Student: The target is an AAA domain-containing protein from Trichococcus, possibly just one domain of it: MYILKSQKYASKDNYVEVLGMPSSGKTTLVGNMKKNDPGSIDVNASLPKSKFGRQAIKLLYMAQLFMRSPRAFVRDTKIILSSGQKNTKDLYSVLSNWHLNARLYALKNDADHLYIWDQGLFQAVWSIYFCGSKEFDAIELFENKLLPGKVHFADASDAELVRRSRNRSRRMRLNYLNQGELEKGRYALEKTMHLIEEIGYIEKQEST

The starting minibinder is: DERELIEKTFEELKKFFEKTKNPFFLKMFYKMRRKYDSNNDDDFDKFDDELFRFFLEHALERLRRDEKKR

The predicted pose of the binder on its target:
């Protein structure tokens, strides 16, 4: 588990982001956290699942971001524009995901609850690297952001990810039988973990 | 119940845009509302492109005005 120790960044101690490769067992890790803290809130599970619901939420949060922080909106958009996305569909998918998550992290929340992010800010950075082809200023994206106090890493071996891709009854977003997708996913994860360390997160070993 | 969540979201969105008194925001609200009411669940990627272009253009214009005031 990674804990933010930086004096440069503001953090929310009641926010935990879960980071990992698709199908790495993030759902199991979130389930265990909720079992240990039944009052915890799975933020991504509380969002609308339909296209209409997601678009309505995006429109609301884009308007709020534009009104409150137009400089941050433009800065982040320019950084992501430089990431070498394959096509305009991928570009606006990662842009919308970034701005949605940045706004959700900034929202006022009840400090008495643990908030769990299965798809948070660092997972959004992973997606920008995975879908992109160029280096971009990932650390600048975090300027003036409220960060999660903790990051839990969900790990699975390459062999386990490949086995899960062979399971016909399970729908997967990535095909790990494709060596290029597995390699790109690992590259994106390495870049994201390097960013986490650069920001000032320190690995804490669990005592038990 | 996702339909109730969507309707609540539209109500909050409309209230927010009315407070801004910016006709471009209300134009975007009614555009989204019409797609929902007509059950037009086509390619939302084009709508995402339009949405981001709209907000980027207005954010840049606001920043230009703010720089002139300095």
């Amino acid at each position: 588990m990674y804990i933010l120790k930086s004096q440069k960044y503001a953090s929310k101690d009641n926010y935990v982001e879960v980071l990992g490769m698709p199908s790495s067992g993030k759902t199991t890790l979130v389930g265990n956290m909720k079992k240990n803290d039944p009052g915890s809130i799975d933020v991504n599970a509380s969002l609308p699942k339909s296209k209409f619901g997601r678009q309505a939420i995006k429109l609301l949060y884009m308007a709020q971001l534009f009104m409150r922080s137009p400089r941050a909106f433009v800065r982040d958009t320019k950084i992501i524009l430089s990431s070498g996305q394959k096509n305009t569909k991928d570009l606006y998918s990662v842009l919308s995901n970034w701005h949605l998550n940045a706004r959700l992290y900034a929202l006022k929340n009840d400090a008495d609850h643990l908030y769990i992010w299965d798809q948070g800010l660092f997972q959004a950075v992973w997606s920008i690297y995975f879908c992109g082809s160029k280096e971009f200023d990932a650390i600048e994206l975090f300027e003036n952001k409220l960060l999660p106090g903790k990051v839990h890493f969900a790990d699975a071996s390459d062999a386990e990810l490949v086995r899960r891709s062979r399971n016909r009854s399970r729908r997967m977003r990535l095909n790990y039988l494709n060596q290029g997708e597995l390699e790109k996913g690992r590259y994106a994860l390495e870049k994201t973990m390097h960013l986490i360390e650069e920001i000032g997160y320190i690995e804490k070993q669990e005592s038990t | 119940d996702e339909r109730e969540l969507i309707e609540k979201t539209f109500e909050e969105l409309k209230k927010f845009f009315e407070k801004t008194k910016n006709p471009f925001f209300l134009k975007m609200f009614y555009k989204m509302r019409r797609k929902y009411d007509s059950n037009n669940d086509d390619d939302f990627d084009k709508f995402d492109d339009e949405l981001f272009r709209f907000f980027l253009e207005h954010a840049l214009e606001r920043l230009r005005r703010d720089e002139k005031k300095r």

How does it sit on the target?

Tutor: This 70-residue helical design has no reliable placement. All structures here are computed, and every verdict on binding is a prediction from a modelled interface, not a measurement.

Student: Does binding survive the binder substitutions T9S, F10L and L56A intact?

Tutor: No, it is predicted to weaken. All three shrink side chains, but neither design docks convincingly, so contacts cannot explain the decline.

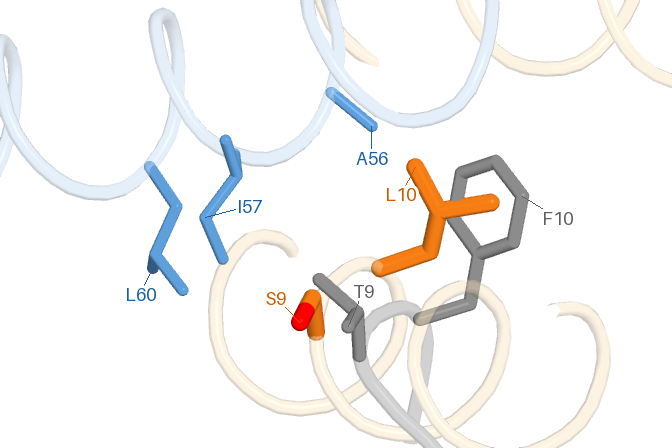
T9S and F10L near target Ala56, Ile57 and Leu60, with old side chains gray, new ones orange and target residues blue. Throughout, dashed lines are the polar contacts of just the one model drawn; the text goes by what most predictions agree on, which may be fewer bonds.

Student: Do T9I and F16I reduce affinity?

Tutor: No, predicted affinity increases, and a credible pose appears. On the binder's first helix, Ile9 rests against target Ala56, Ile57 and Leu60, while Ile16 meets target Ala63, Gln64 and Met67. Replacing polar threonine probably suits that greasy patch, though the two substitutions share the credit. This mutant becomes the best design so far, the base for further changes.

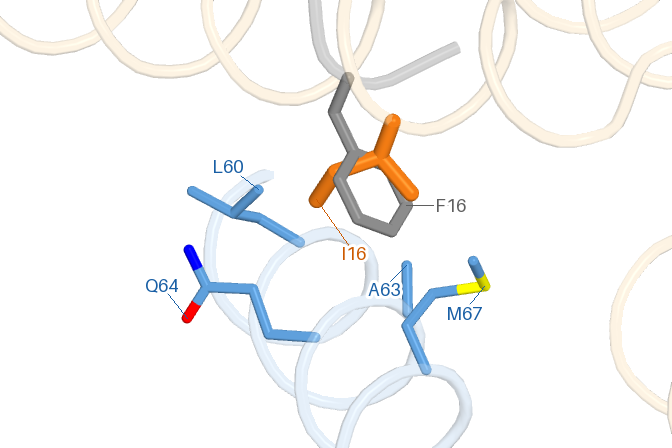
F16I, with the binders superimposed, beside target Leu60, Ala63, Gln64 and Met67.

Student: Are F52L and E67L an upgrade?

Tutor: No, a predicted downgrade, with no dependable pose. On the binder's third helix, Phe52 contacts target Met62 and Glu67 forms a salt bridge with target Lys78. Leucine can neither match the ring's shape nor pair with a charge; either loss might matter.

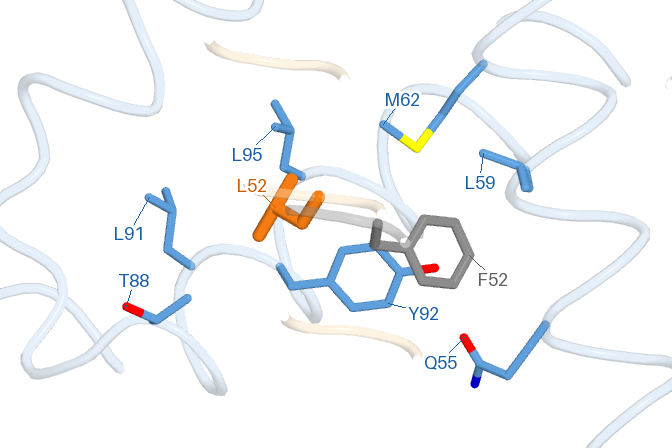
F52L among target Met62, Leu91, Tyr92 and Leu95.

Student: Is binding worse or better with I9K and Y36V?

Tutor: Worse, by prediction, and the docking becomes uncertain. Lysine brings charge to Ile9's hydrophobic patch, while valine removes the second-helix ring that leans on target Phe52. Both plausibly cost packing.

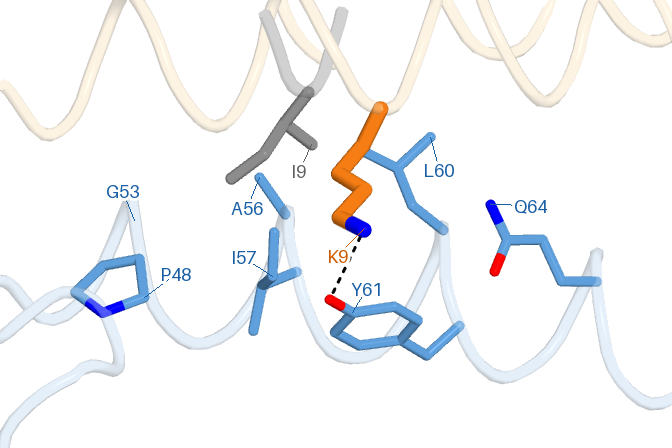
I9K beside target Ala56, Ile57 and Leu60.

Student: Does binding hold up under D49R and A59I?

Tutor: No, modelled binding weakens and the placement is unclear. Binder Asp49 has no lasting target partner, and Ala59 touches target Phe66. The charge reversal or the added bulk could be responsible; the contacts don't settle it.

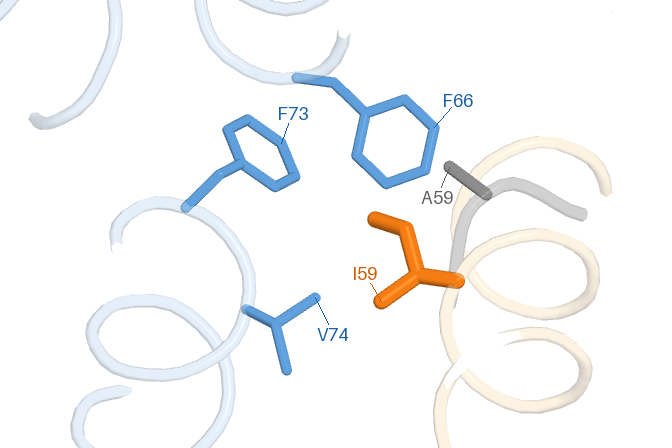
A59I near target Phe66, Phe73 and Val74.

Student: Do I6N and E12T lower affinity?

Tutor: Yes, predicted affinity falls sharply, and no firm pose remains. Binder Ile6 covers target Phe52 and Gly53, where polar asparagine seems a poor substitute. Threonine may also fall short of target Leu60, which Glu12 reaches.

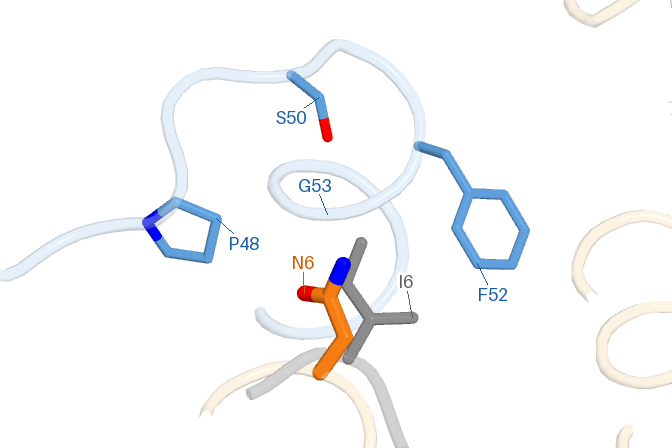
I6N beside target Pro48, Ser50, Phe52 and Gly53.

Student: Do F55L and E57D improve on the best design so far?

Tutor: No, they are a predicted step down, without a trustworthy pose. Binder Phe55 lies against target Leu59 and Ala63, which leucine may cover less well. Glu57 has no stable target contact, but aspartate could destabilize its helix.

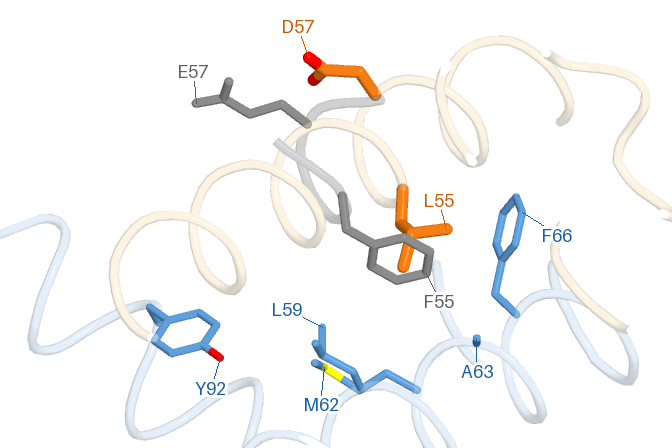
F55L and E57D, with target Leu59, Met62, Ala63 and Phe66.

Student: Which way does binding go with F44V, A59Y and E67K?

Tutor: It is predicted to worsen, and the docking is unresolved. Valine removes a ring touching target Phe52 and Gln55, tyrosine adds bulk beside target Phe66, and lysine puts a like charge near target Lys78. Any could hurt.

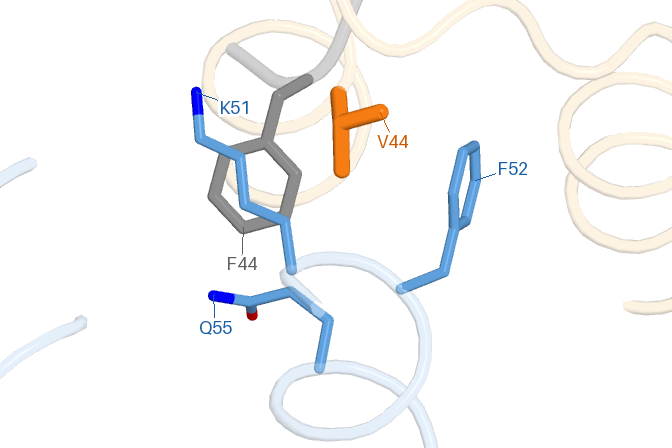
F44V beside target Lys51, Phe52 and Gln55.

Student: Does binding come through I9L and E57L intact?

Tutor: No, it weakens greatly in the model, leaving no convincing placement. Leucine is hydrophobic like Ile9 but branches differently, so shape may matter against target Ala56, Ile57 and Leu60. Still, binder Glu57 loses its charge too, which could contribute despite its lack of a steady target partner.

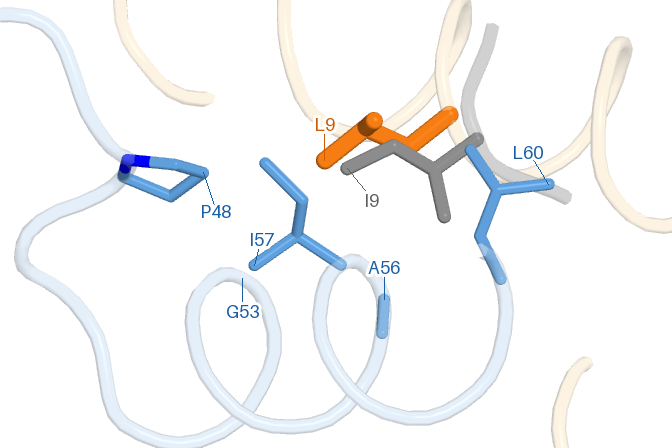
I9L among target Pro48, Ala56, Ile57 and Leu60.

Student: Do E2H, Y36V and R70D cost affinity?

Tutor: Yes, expected affinity drops steeply and the pose becomes unreliable. Binder Glu2 touches target Pro48 and hydrogen-bonds to Ser50 and the backbone of Lys49 and Ser50, a network histidine may not reproduce. Tyr36 again loses its ring. Any relief of the repulsion between binder Arg70 and target Arg71 apparently cannot compensate.

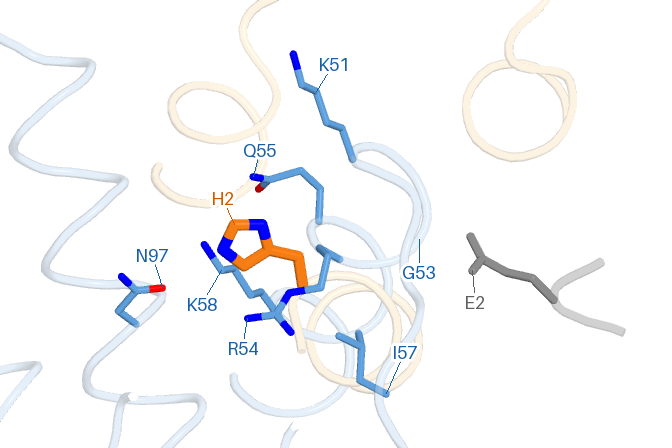
E2H, with the binders superimposed, and target Lys51, Gly53, Arg54 and Gln55.

Student: Are T20F and H58F an upgrade?

Tutor: Yes, a predicted upgrade. Neither original residue holds a steady target contact. Now binder Phe20 nestles against target Phe66 and Met67, and Phe58 grazes Phe66. Binder Phe55 also gains target Phe73, and binder Leu60 gains Val74. The rings seem to extend the hydrophobic interface, and both carry forward.

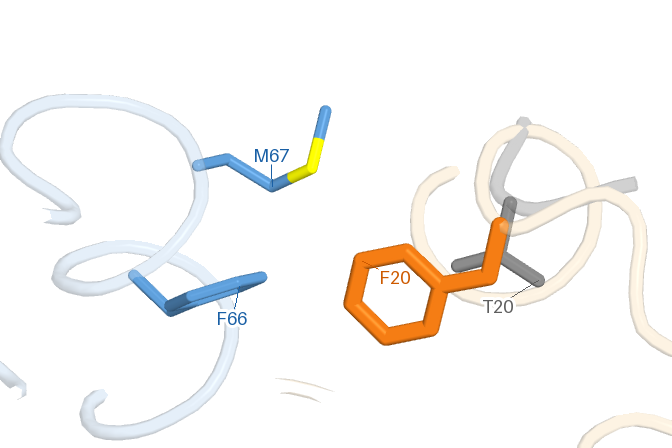
T20F beside target Phe66 and Met67.

Student: Is binding worse or better with L5Q, I9M and I16R?

Tutor: Much worse, as computed, with no secure pose. Binder Leu5 contacts target Pro48, and Ile16 contacts target Ala63 and Gln64. Making those positions polar or charged, while swapping Ile9 for flexible methionine, probably disrupts the first helix's hydrophobic face.

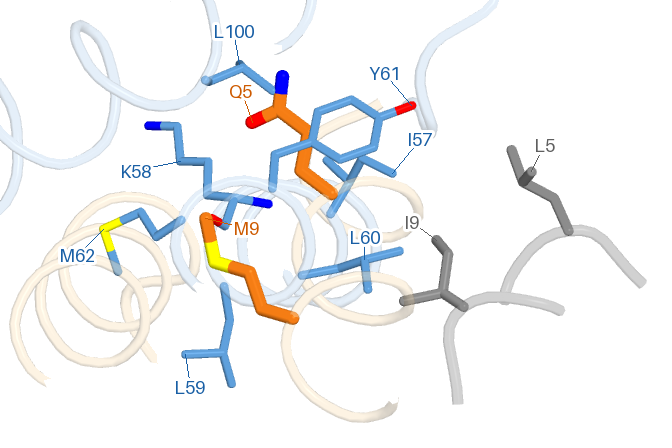
I9M and L5Q, with the binders superimposed, and target Ile57, Leu59, Leu60 and Tyr61.

Student: Does binding survive M32F, F52R and A59I?

Tutor: Yes, and it is predicted to improve greatly, so all three are kept. On the binder's second helix, Met32 touches only target Leu59, whereas Phe32 spans Gln55, Ala56 and Leu59, plausibly filling space better. Arg52 keeps target Tyr92 but gives up Met62 and Leu95. Ile59 keeps target Phe73 but leaves Phe66.

Elsewhere, binder Ile9 gains target Pro48, Phe20 gains Ala63, and Phe44 trades Gln55 for Lys51, while binder Asp48 loses some packing. A59I also appears in an earlier, weaker mutant, so context seems to matter, and no single substitution earns the credit.

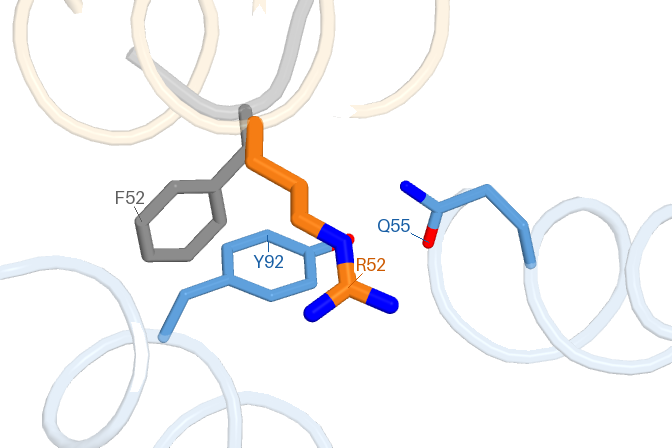
F52R, with the binders superimposed, beside target Gln55 and Tyr92.

Student: Do Y36F and F47V reduce affinity?

Tutor: Yes, predicted affinity decreases. Binder Phe36 still meets target Phe52, and position 47 has no steady target contact either way. Yet binder Phe32 loses target Leu59, Phe20 loses Ala63, and Asp45 loses its salt bridge with Lys51. Perhaps the binder's helices shift.

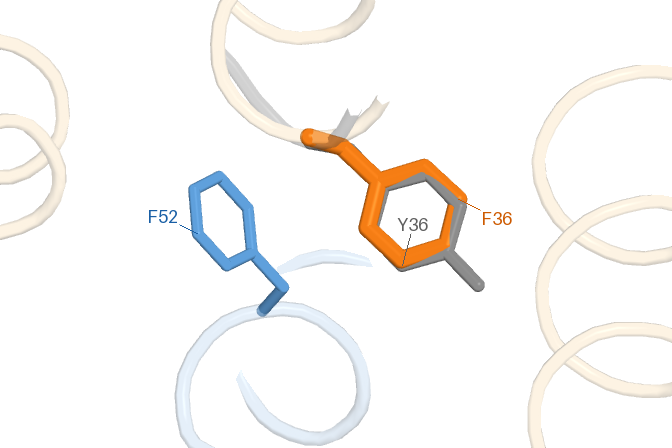
Y36F beside target Phe52.

Student: Are L51T and D66E a step up?

Tutor: No, a large predicted downgrade. Binder Leu51 covers target Gln55 and Leu59, while smaller, polar threonine keeps only Leu59. Glu66 meets target Val74 more fully than aspartate does, but binder Ile9, Phe20 and Phe58 all lose contacts, suggesting a looser fit.

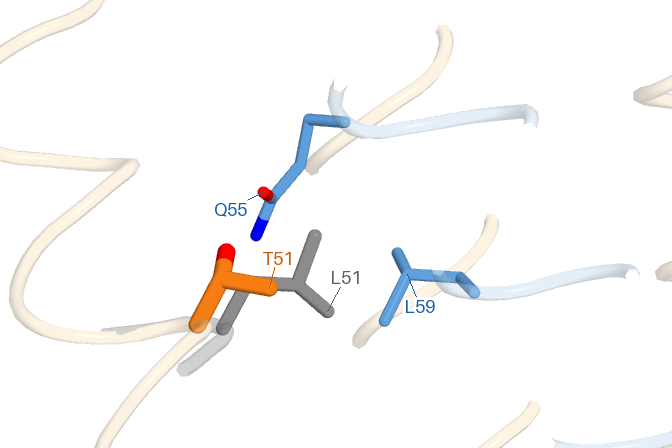
L51T beside target Gln55 and Leu59.

Student: Do K19R, F44P and L56M make binding worse or better?

Tutor: Far worse, according to the prediction. Binder Arg19 retains target Met67, but Pro44 loses target Phe52 and only brushes Lys51, and Met56 keeps target Leu91 without Thr88. Proline may also distort the third helix. Contacts gained elsewhere apparently fail to offset the losses.

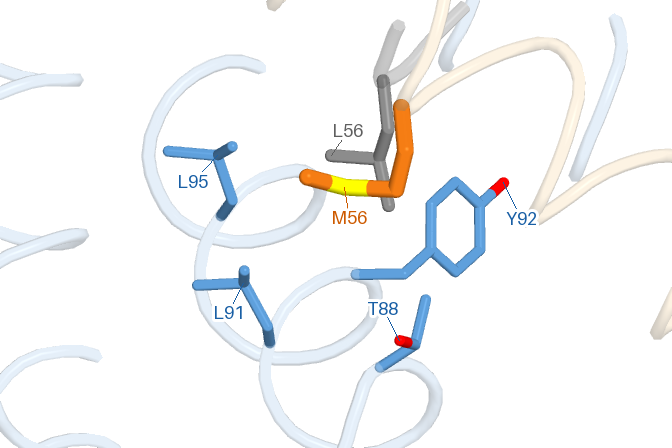
L56M near target Thr88, Leu91, Tyr92 and Leu95.

Student: Does binding survive F10L and E12Q intact?

Tutor: Yes, predicted binding is about the same. Binder position 10 trades a faint touch on target Ala56 for contact with Phe52. Gln12 meets target Leu60 as glutamate does, suggesting length matters more than charge there. Neither is carried forward.

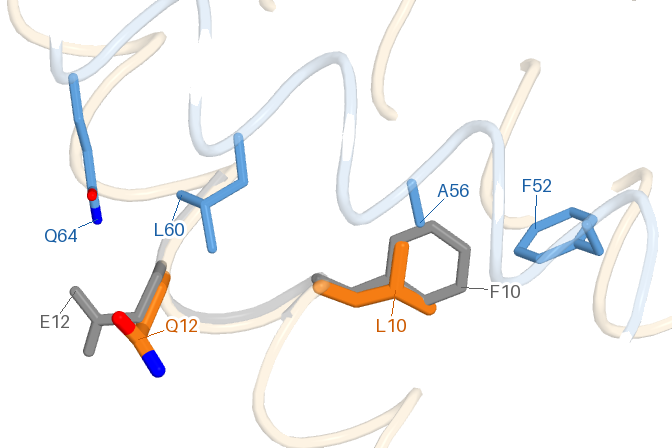
E12Q and F10L near target Phe52, Ala56, Leu60 and Gln64.

Student: Which design is best overall?

Tutor: The one carrying T9I, F16I, T20F, M32F, F52R, H58F and A59I. It has a confident modelled interface and is predicted to bind far better than the start: DERELIEKIFEELKKIFEKFKNPFFLKMFYKFRRKYDSNNDDDFDKFDDELRRFFLEFILERLRRDEKKR

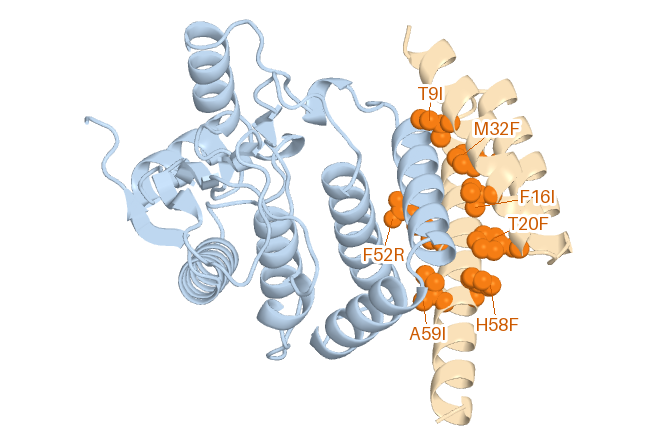
The final complex, with the target pale blue, the binder pale orange and side chains that differ from the start as orange spheres.

Student: What does this target want from a binder?

Tutor: The predictions favor broad hydrophobic coverage of its helical surface from Phe52 to Met67. On the binder, that means aliphatic side chains at 5, 6, 9, 13, 16 and 51, particularly isoleucine at 9 and 16, and aromatic rings at 20, 32, 36, 44, 55 and 58. Binder Leu56, Ile59, Leu60 and Leu63 extend the coverage to neighboring helices, with Arg52 against target Tyr92.

Polar contacts complete the fit: binder Glu2 with the target's Lys49–Ser50 loop, Asp45 with Lys51, and Asp48 with Gln55. The predictions discourage polar or charged replacements in the hydrophobic patches, shrinking the rings at 36, 44 and 55, and proline at 44. Since the substitutions come in groups, these preferences are inferences rather than isolated effects.